Client: The target is holo-[acyl-carrier-protein] synthase from bacteria, and the sequence, possibly one domain of it, is: MGDFKVIGIGVDLVEVERFRKVLLRTPNIVSRLFRPSEREYAEKAGDPAERYAGRFAVKEATLKSLGLGLGAMPMYDIEVVRESSGKPTLFLHGKAFTRSEEAGVTRWELSITHTDHLAFATVVAL
The starting minibinder, 87 residues long, is: DEDEIKIVAEFIDNEDDALDFVYEVVANIDLYGNEEPTKSFAIKVFKKAFNKSSLKKLLEKMEESGDENEAFEKIKKAIKKLIKEMS

The two are predicted to dock like this:
Amino acid sequence: MGDFKVIGIGVDLVEVERFRKVLLRTPNIVSRLFRPSEREYAEKAGDPAERYAGRFAVKEATLKSLGLGLGAMPMYDIEVVRESSGKPTLFLHGKAFTRSEEAGVTRWELSITHTDHLAFATVVAL
Amino acid sequence: DEDEIKIVAEFIDNEDDALDFVYEVVANIDLYGNEEPTKSFAIKVFKKAFNKSSLKKLLEKMEESGDENEAFEKIKKAIKKLIKEMS
């Protein structure tokens, strides 16, 4: 085996229509769970709920990749950022970053895809 | 799980962090339909993280938010019950 190591893999699937209803019923979720950059990206879309669902799926998949559950890393601190190419990547803040270092993570790889109904995210901790 | 509760409680430094966690709990319940286990987990985290005074401050922040989501309301009721039990 080379020097490549996978710390963990996480996946999550979010129903877009269900997440849309969550956001409409509880709008404070937007400001509490999503960074300004994530909100700016989502609000530029014709259907912001689709982009929010994708970002939420990444945050859930990130936790799962480390074998962690709800609340173990603040979702606000798991920021999905876009490279200049448009490729999504992660930037972890504060205590979420500290947790990732404790797990030995030095790099993140992720992919997001969606249908009209589902947002799907895969996150690999390296 | 006791280790999971401890891990989450250690991240919650104040009532504002706790409110963020409440919104994560609400989103999780509404998306995945696992209300009772998820609510129970959250209450155990709050019991581990906070004394009675801090729980009252969290409850005040939750009341000020004005949210009417059913899961949010159920969490408020459970926190009120927890506060009474600490008397």
């Amino acid at each position: 085996m080379g020097d490549f190591k996978v710390i963990g893999i996480g996946v999550d699937l979010v129903e877009v229509e269900r997440f849309r209803k969550v956001l409409l019923r509880t709008p404070n979720i937007v400001s509490r769970l999503f960074r300004p950059s994530e909100r700016e990206y989502a609000e530029k879309a014709g259907d912001p709920a689709e982009r929010y669902a994708g970002r939420f799926a990444v945050k859930e998949a990130t936790l799962k990749s480390l074998g962690l559950g709800l609340g173990a890393m603040p979702m606000y601190d798991i920021e999905v950022v876009r490279e200049s190419s448009g490729k999504p990547t992660l930037f972890l803040h504060g205590k979420a970053f500290t947790r990732s270092e404790e797990a030995g993570v030095t790099r993140w790889e992720l992919s997001i895809t969606h249908t009209d109904h589902l947002a799907f995210a895969t996150v690999v901790a390296l | 799980d006791e280790d999971e509760i401890k891990i989450v409680a250690e991240f919650i430094d104040n009532e504002d962090d706790a409110l963020d966690f409440v919104y994560e709990v609400v989103a999780n319940i509404d998306l995945y339909g696992n209300e009772e286990p998820t609510k129970s987990f959250a209450i155990k985290v709050f019991k581990k993280a906070f004394n009675k005074s801090s729980l009252k401050k969290l409850l005040e922040k939750m009341e000020e938010s004005g949210d009417e989501n059913e899961a949010f309301e159920k969490i408020k009721k459970a926190i009120k019950k927890l506060i009474k039990e600490m008397s």
How does it sit?

Consultant: Mostly through its helices 1 and 2. On helix 2, the binder's L31 lies among the target's V14, R18, F19, V22 and F56, while Y23 covers T26, N28, I29 and R32. Binder acids D16 and D20 pair with target R32. At the other end, F11 on helix 1 rests against A72, M73, P74, K95 and R99, and F21 on helix 2 meets L70 and G71. All of this, structures and binding verdicts alike, comes from computation; nothing here has been measured at the bench.

Client: Take D16N on helix 2 with F41W on helix 3. What happens?

Consultant: This variant is expected to hurt binding, so the working design stays as it is. D16 forms a salt bridge with target R32; N16 keeps hold of R32 through hydrogen bonds from its side chain and backbone, but has no charge to offer. W41 gains packing on G69 and a side-chain hydrogen bond to the backbone of L70, where F41 made only slight contact. Losing the charge pair may matter, though the two substitutions aren't separated.

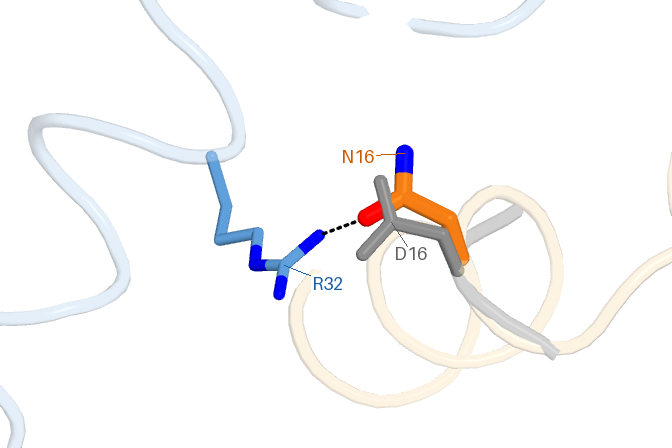
D16N beside target residue R32, with the old side chain in gray, the new one in orange and the target in blue. Here and below, any dashes link polar atoms that lie close in one sampled model; the text follows the consensus of the predictions, so the two can differ.

Client: Next, D13G in the loop after helix 1, L31E on helix 2 and S65R on helix 4.

Consultant: Computed binding goes down sharply, and the model no longer places the binder reliably, so the new contacts can't be read. In the working design, D13 pairs with target K95, L31 packs among V14, R18, F19, V22 and F56, and S65 sits lightly against N28. A likely contributor is L31E, which brings a charge to a largely greasy pocket.

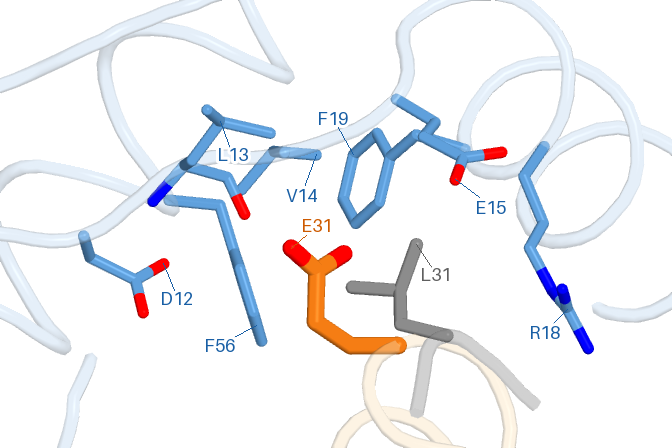
L31E, laid onto the earlier design's pose, near target residues V14, R18, F19 and F56.

Client: And L19A with L31N, both on helix 2?

Consultant: Another large predicted loss, again without a dependable pose. L19 packs on target R32, and alanine offers much less surface for that. L31 also makes a backbone hydrogen bond to R18 besides its greasy packing. Asparagine is uncharged but still polar, which probably suits that pocket poorly; the variant can't say which substitution costs more.

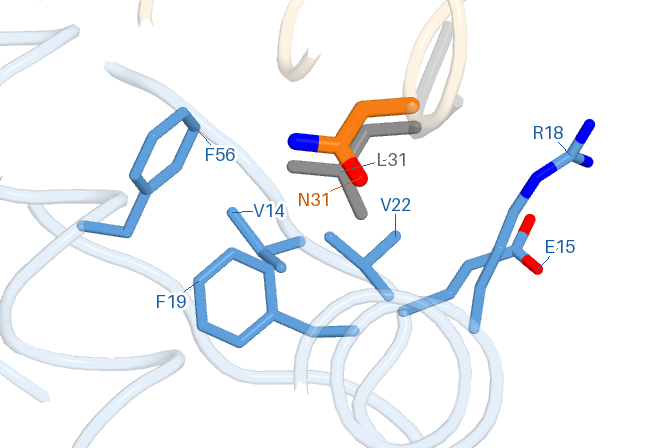
L31N, laid onto the earlier design's pose, near target residues V14, R18, F19, V22 and F56.

Client: What about F11P on helix 1, with E24K and Y32F on helix 2?

Consultant: It is expected to hurt badly, and the binder's placement becomes unreliable. F11 packs on the stretch from A72 to P74 and on K95 and R99, with a backbone hydrogen bond to K95. E24 packs on L33 and M75, and its side chain bonds to M75's backbone. Y32 packs on F56 and hydrogen-bonds to target D12. Proline tends to disrupt helices, so F11P is a plausible culprit, but E24K also reverses a charge and the blame can't be divided.

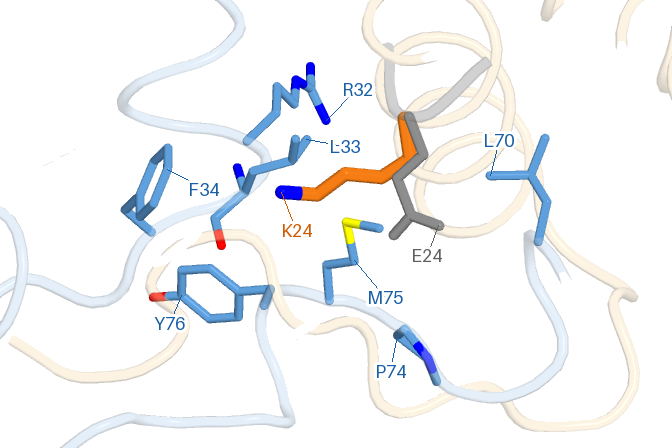
E24K, laid onto the earlier design's pose, near target residues L33, L70 and M75.

Client: Then V25L on helix 2, F41I on helix 3 and S65H on helix 4.

Consultant: Computed binding falls a long way, although the binder still has a readable pose. L25 now packs on target L70, which V25 only grazes, and H65 packs on N28, where S65 has little contact. I41 loses F41's light touch on L70. Those local changes don't explain so large a drop.

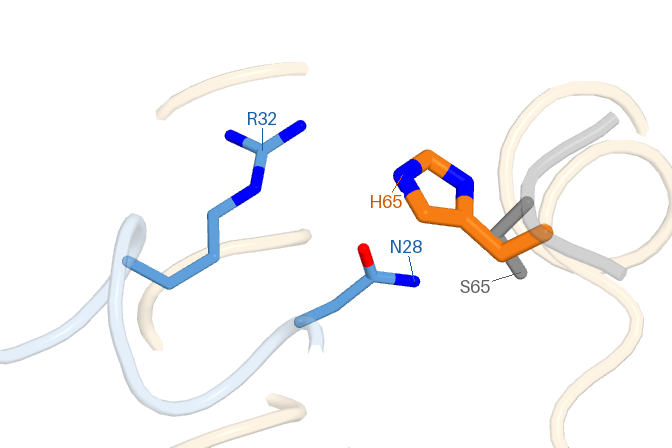
S65H near target residues N28 and R32.

Client: F11Y on helix 1, together with E24D and Y32F on helix 2?

Consultant: Predicted binding is about level, so none of these is carried forward. Y11 keeps P74 and K95 and picks up G71, but gives up A72, M73, R99 and the backbone bond to K95. D24 still packs on M75 and now meets L70, yet loses L33 and the bond to M75's backbone, and sits near the like-charged target E60. F32 keeps F56 without the bond to D12. Elsewhere, Y23 loses its hydrogen bond to N28. The contacts look poorer on balance, and they don't show why the result holds level.

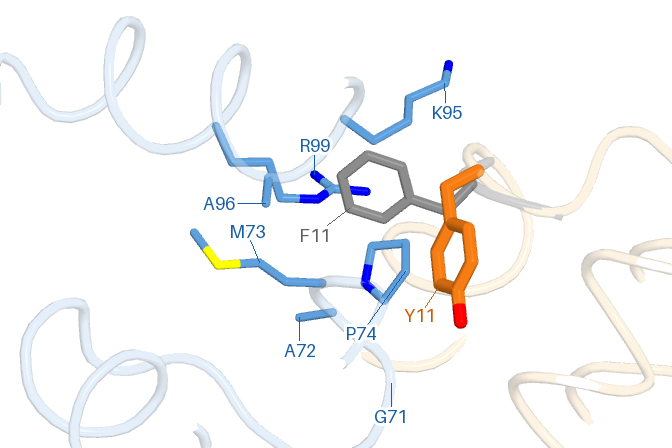
F11Y near target residues G71, P74, K95 and R99.

Client: Now Y23E on helix 2, D67K in the loop after helix 4 and E70A on helix 5.

Consultant: The prediction is much worse, with no trustworthy placement. Y23 packs on T26, N28, I29 and R32 and hydrogen-bonds to N28; D67 also bonds to N28, while E70 has no steady contact with the target. Glutamate lacks the ring that covers this patch, a reasonable suspect, but D67K reverses a charge in the same variant.

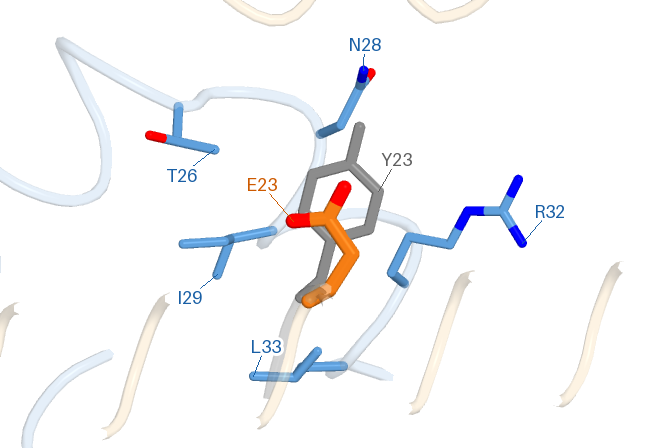
Y23E, laid onto the earlier design's pose, near target residues T26, N28, I29 and R32.

Client: How does F21R fare with E24G, both on helix 2, and E70I on helix 5?

Consultant: It is expected to hurt a great deal. R21 leaves F21's packing on L70 and G71; its side chain bonds instead to the backbones of G71 and A72 and packs on M73 and P74. G24 has no side chain to bond M75's backbone, and only skims L33, L70 and M75. I70 remains out of contact. Trading a greasy ring for a charge and emptying position 24 probably both cost something, in shares that can't be told.

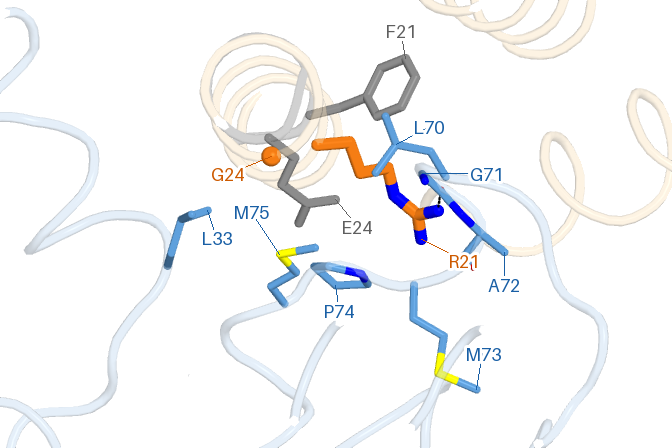
F21R and E24G near target residues L33, L70, G71, A72 and M75.

Client: D17E and Y32H on helix 2, with D67E in the loop?

Consultant: Computed binding goes up, and all three substitutions pass into the working design. D17 has no steady contact, whereas E17 forms a salt bridge with target K95. H32 exchanges Y32's packing on F56 and bond to D12 for a hydrogen bond to E60. E67 keeps the bond to N28 and adds packing there. Some contacts go: D30's backbone bond to R18 and L31's packing on V22. The extra length of E17, with a charge opposite to lysine's, is a likely help, though the three arrive together.

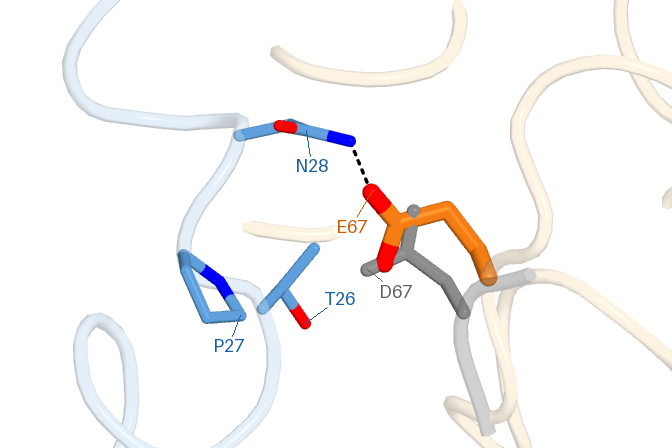
D67E near target residues T26, P27 and N28.

Client: From that design, E17Y and L31R, both on helix 2.

Consultant: Predicted binding drops heavily and the pose is lost. E17Y removes the acid that pairs with K95. L31R replaces a greasy side chain that packs on V14, R18, F19 and F56 with a positively charged one, beside the target's own R18. That clash of character fits the loss, though E17Y may share in it.

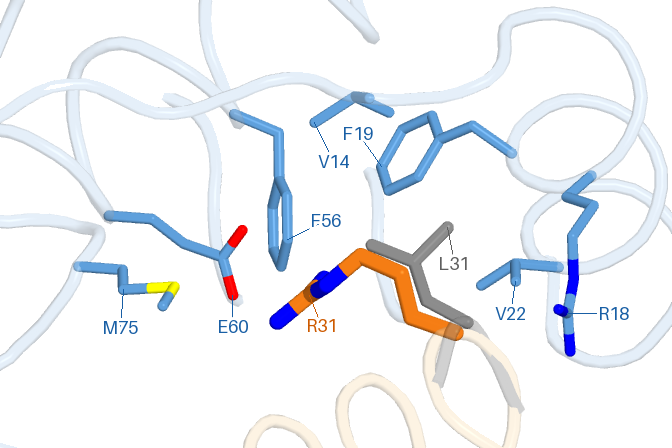
L31R, laid onto the earlier design's pose, near target residues V14, R18, F19 and F56.

Client: E24V and A27R on helix 2, plus E67D in the loop?

Consultant: This one is also expected to be far weaker, with no reliable placement. E24 packs on L33 and M75 and bonds to M75's backbone; valine can pack but can't make a side-chain hydrogen bond. A27 is a small residue resting on F56, and arginine is far bulkier. E67 packs on and bonds to N28. The variant doesn't show which change does the damage, and D67 itself sits acceptably in the starting design.

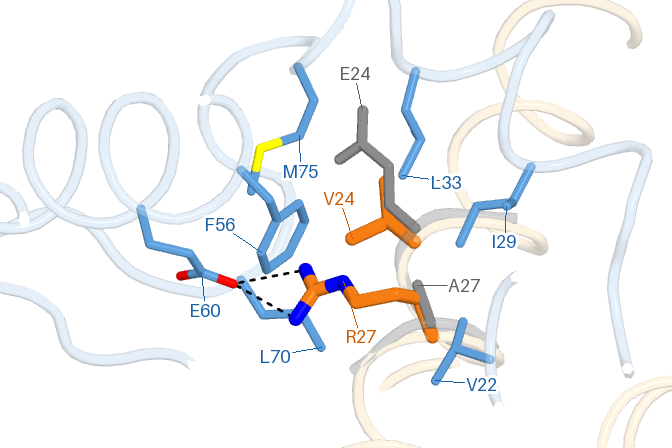
E24V and A27R near target residues L33, F56, E60 and M75.

Client: Try I7W and V8N on helix 1 with D30V on helix 2.

Consultant: Computed binding goes down by a large margin. W7 loses steady contact altogether, giving up I7's packing on A72 and its backbone bond to R99. N8 moves from G71 to A72. V30 gains packing on V22 and a backbone bond to R18, but can't keep D30's salt bridge with R25. Further along, E24 loses L33 and its bond to M75's backbone, and H32 loses E60. The bulk of tryptophan may not fit at position 7, but the variant doesn't isolate it.

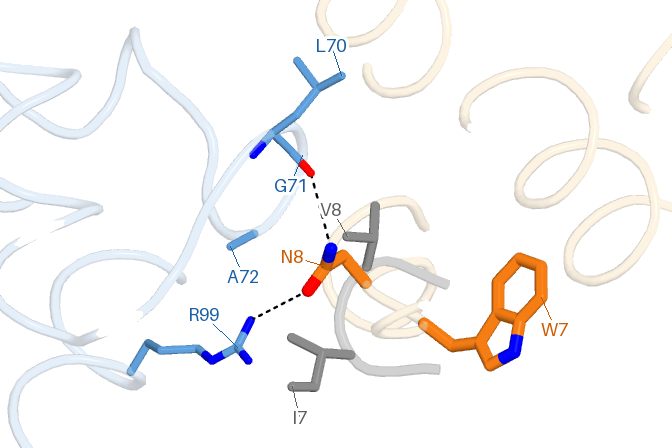
I7W and V8N near target residues L70, G71, A72 and R99.

Client: What of F11Q on helix 1 and L31F on helix 2?

Consultant: Little changes in the prediction, and the working design stands. Q11 keeps the backbone bond to K95 and packs on K95 and A72, with a side-chain bond to A72's backbone, but leaves P74. F31 packs on V14, R18, F19, V22 and F56, yet loses the backbone bond to R18. Phenylalanine is greasy like leucine, which may be why the pocket accepts it here.

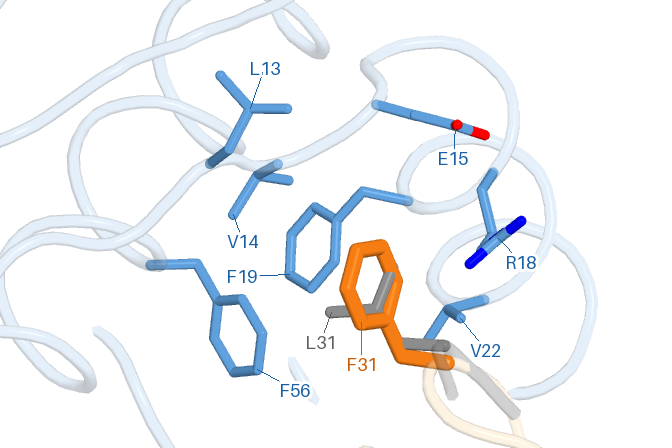
L31F near target residues V14, R18, F19, V22 and F56.

Client: And V25E with L31M, both on helix 2?

Consultant: Predicted binding is worse. M31 holds the backbone bond to R18 and packs on R18, F19 and V22, but no longer on V14 or F56. E25 comes to rest on L70, and H32 loses its bond to E60. An acid against a greasy leucine is a poor match, so V25E may contribute as much as the thinner packing at 31.

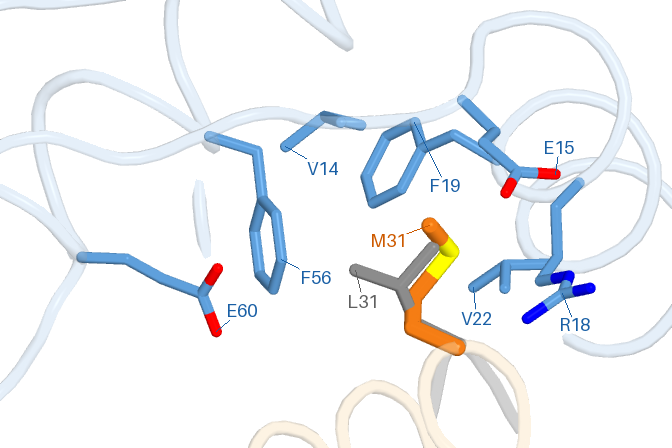
L31M near target residues V14, R18, F19, V22 and F56.

Client: F21T on helix 2 and T38M on helix 3?

Consultant: The variant is expected to hurt. T21 is too small to replace the ring: it just skims L70 and leaves G71. M38 does pack on L70, where T38 has only faint contact, without rescuing the prediction. I7's backbone bond to R99 and H32's bond to E60 also disappear. The loss of greasy surface at 21 is the likelier reason, though not a proven one.

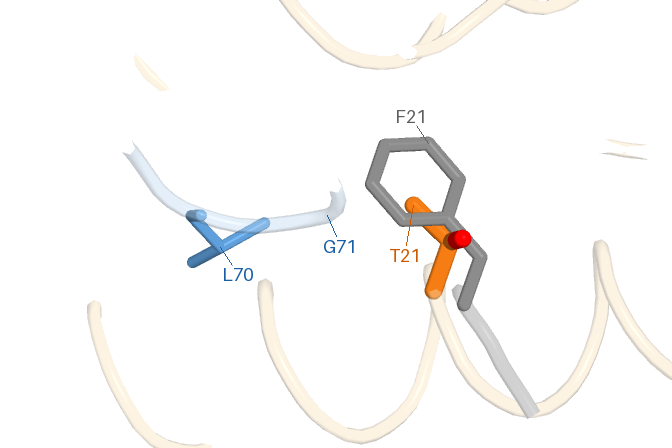
F21T near target residues L70 and G71.

Client: F11M on helix 1, with K61L on helix 4?

Consultant: Computed binding goes up, and both substitutions are carried forward. M11 keeps P74, K95 and the backbone bond to K95, and adds packing on A72 and R99. Position 61 has no steady target contact before or after. Nearby, E10 gains a salt bridge with R99, while D30 loses its pairing with R25. Methionine's flexible, greasy side chain may suit this surface, but K61L could matter in ways the contacts don't show.

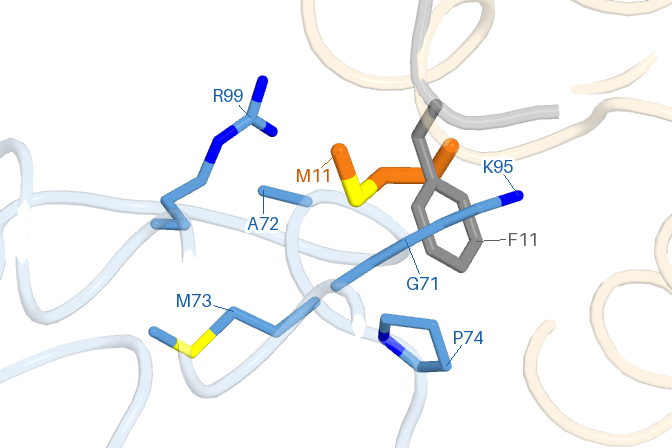
F11M near target residues A72, P74, K95 and R99.

Client: With those in place, D20T on helix 2 and N69D in the loop?

Consultant: Predicted binding is essentially unchanged, so neither is adopted. T20 replaces D20's salt bridge to R32 with a hydrogen bond. D69 still packs on R25 and now on T26, but loses N69's hydrogen bond to T26, and Y23 no longer packs there. Keeping a polar link to R32 may be enough at position 20.

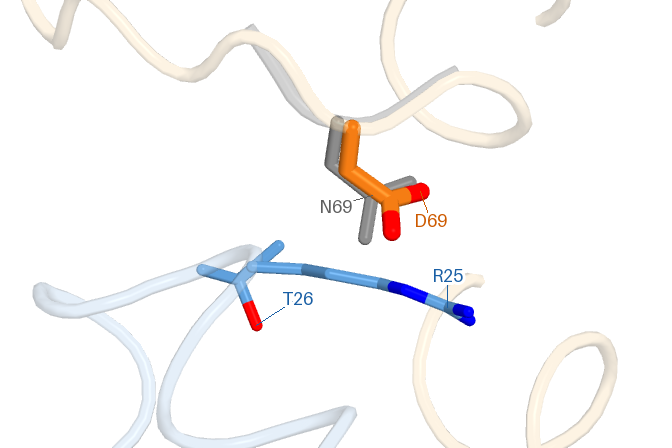
N69D near target residues R25 and T26.

Client: So which design finishes ahead?

Consultant: The one carrying D17E, Y32H, D67E, F11M and K61L, which is predicted to bind better than the start. Its sequence is: DEDEIKIVAEMIDNEDEALDFVYEVVANIDLHGNEEPTKSFAIKVFKKAFNKSSLKKLLELMEESGEENEAFEKIKKAIKKLIKEMS

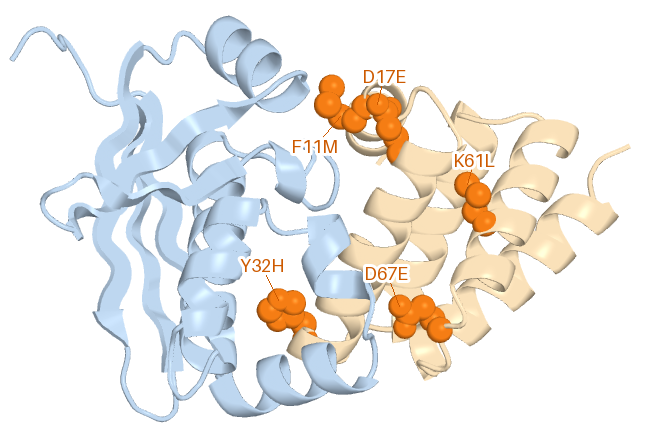
The whole final complex, with the target in pale blue, the binder in pale orange and the side chains that differ from the start as orange spheres.

Client: What does this target want from a binder?

Consultant: The predictions favor a greasy side chain at binder position 31, against V14, R18, F19, V22 and F56. Leucine is the safest choice; phenylalanine appears in a level variant, methionine in a weaker one, and glutamate, asparagine and arginine only in large losses. Position 21 favors phenylalanine on L70 and G71, since arginine and threonine both come with losses.

At 24, an acid is preferred beside L33 and M75: aspartate appears in a level result, while lysine, glycine and valine all accompany large drops. Tyrosine looks worth keeping at 23 over the T26 to R32 stretch, though only glutamate is tried there.

Position 11 is more forgiving. Methionine belongs to an improvement, tyrosine and glutamine to level results, and proline to a severe loss. Acids suit the basic residues: E17 and D13 face K95, E10 faces R99, and D16 faces R32. At 20, threonine does about as well as aspartate in its one variant. H32 toward E60 and E67 toward N28 come with a gain, but as part of a set.

What to avoid is charge or strong polarity at 31, loss of the ring at 21, and loss of the acid at 24. Because every variant combines substitutions, these are leanings of the model, best tested one change at a time.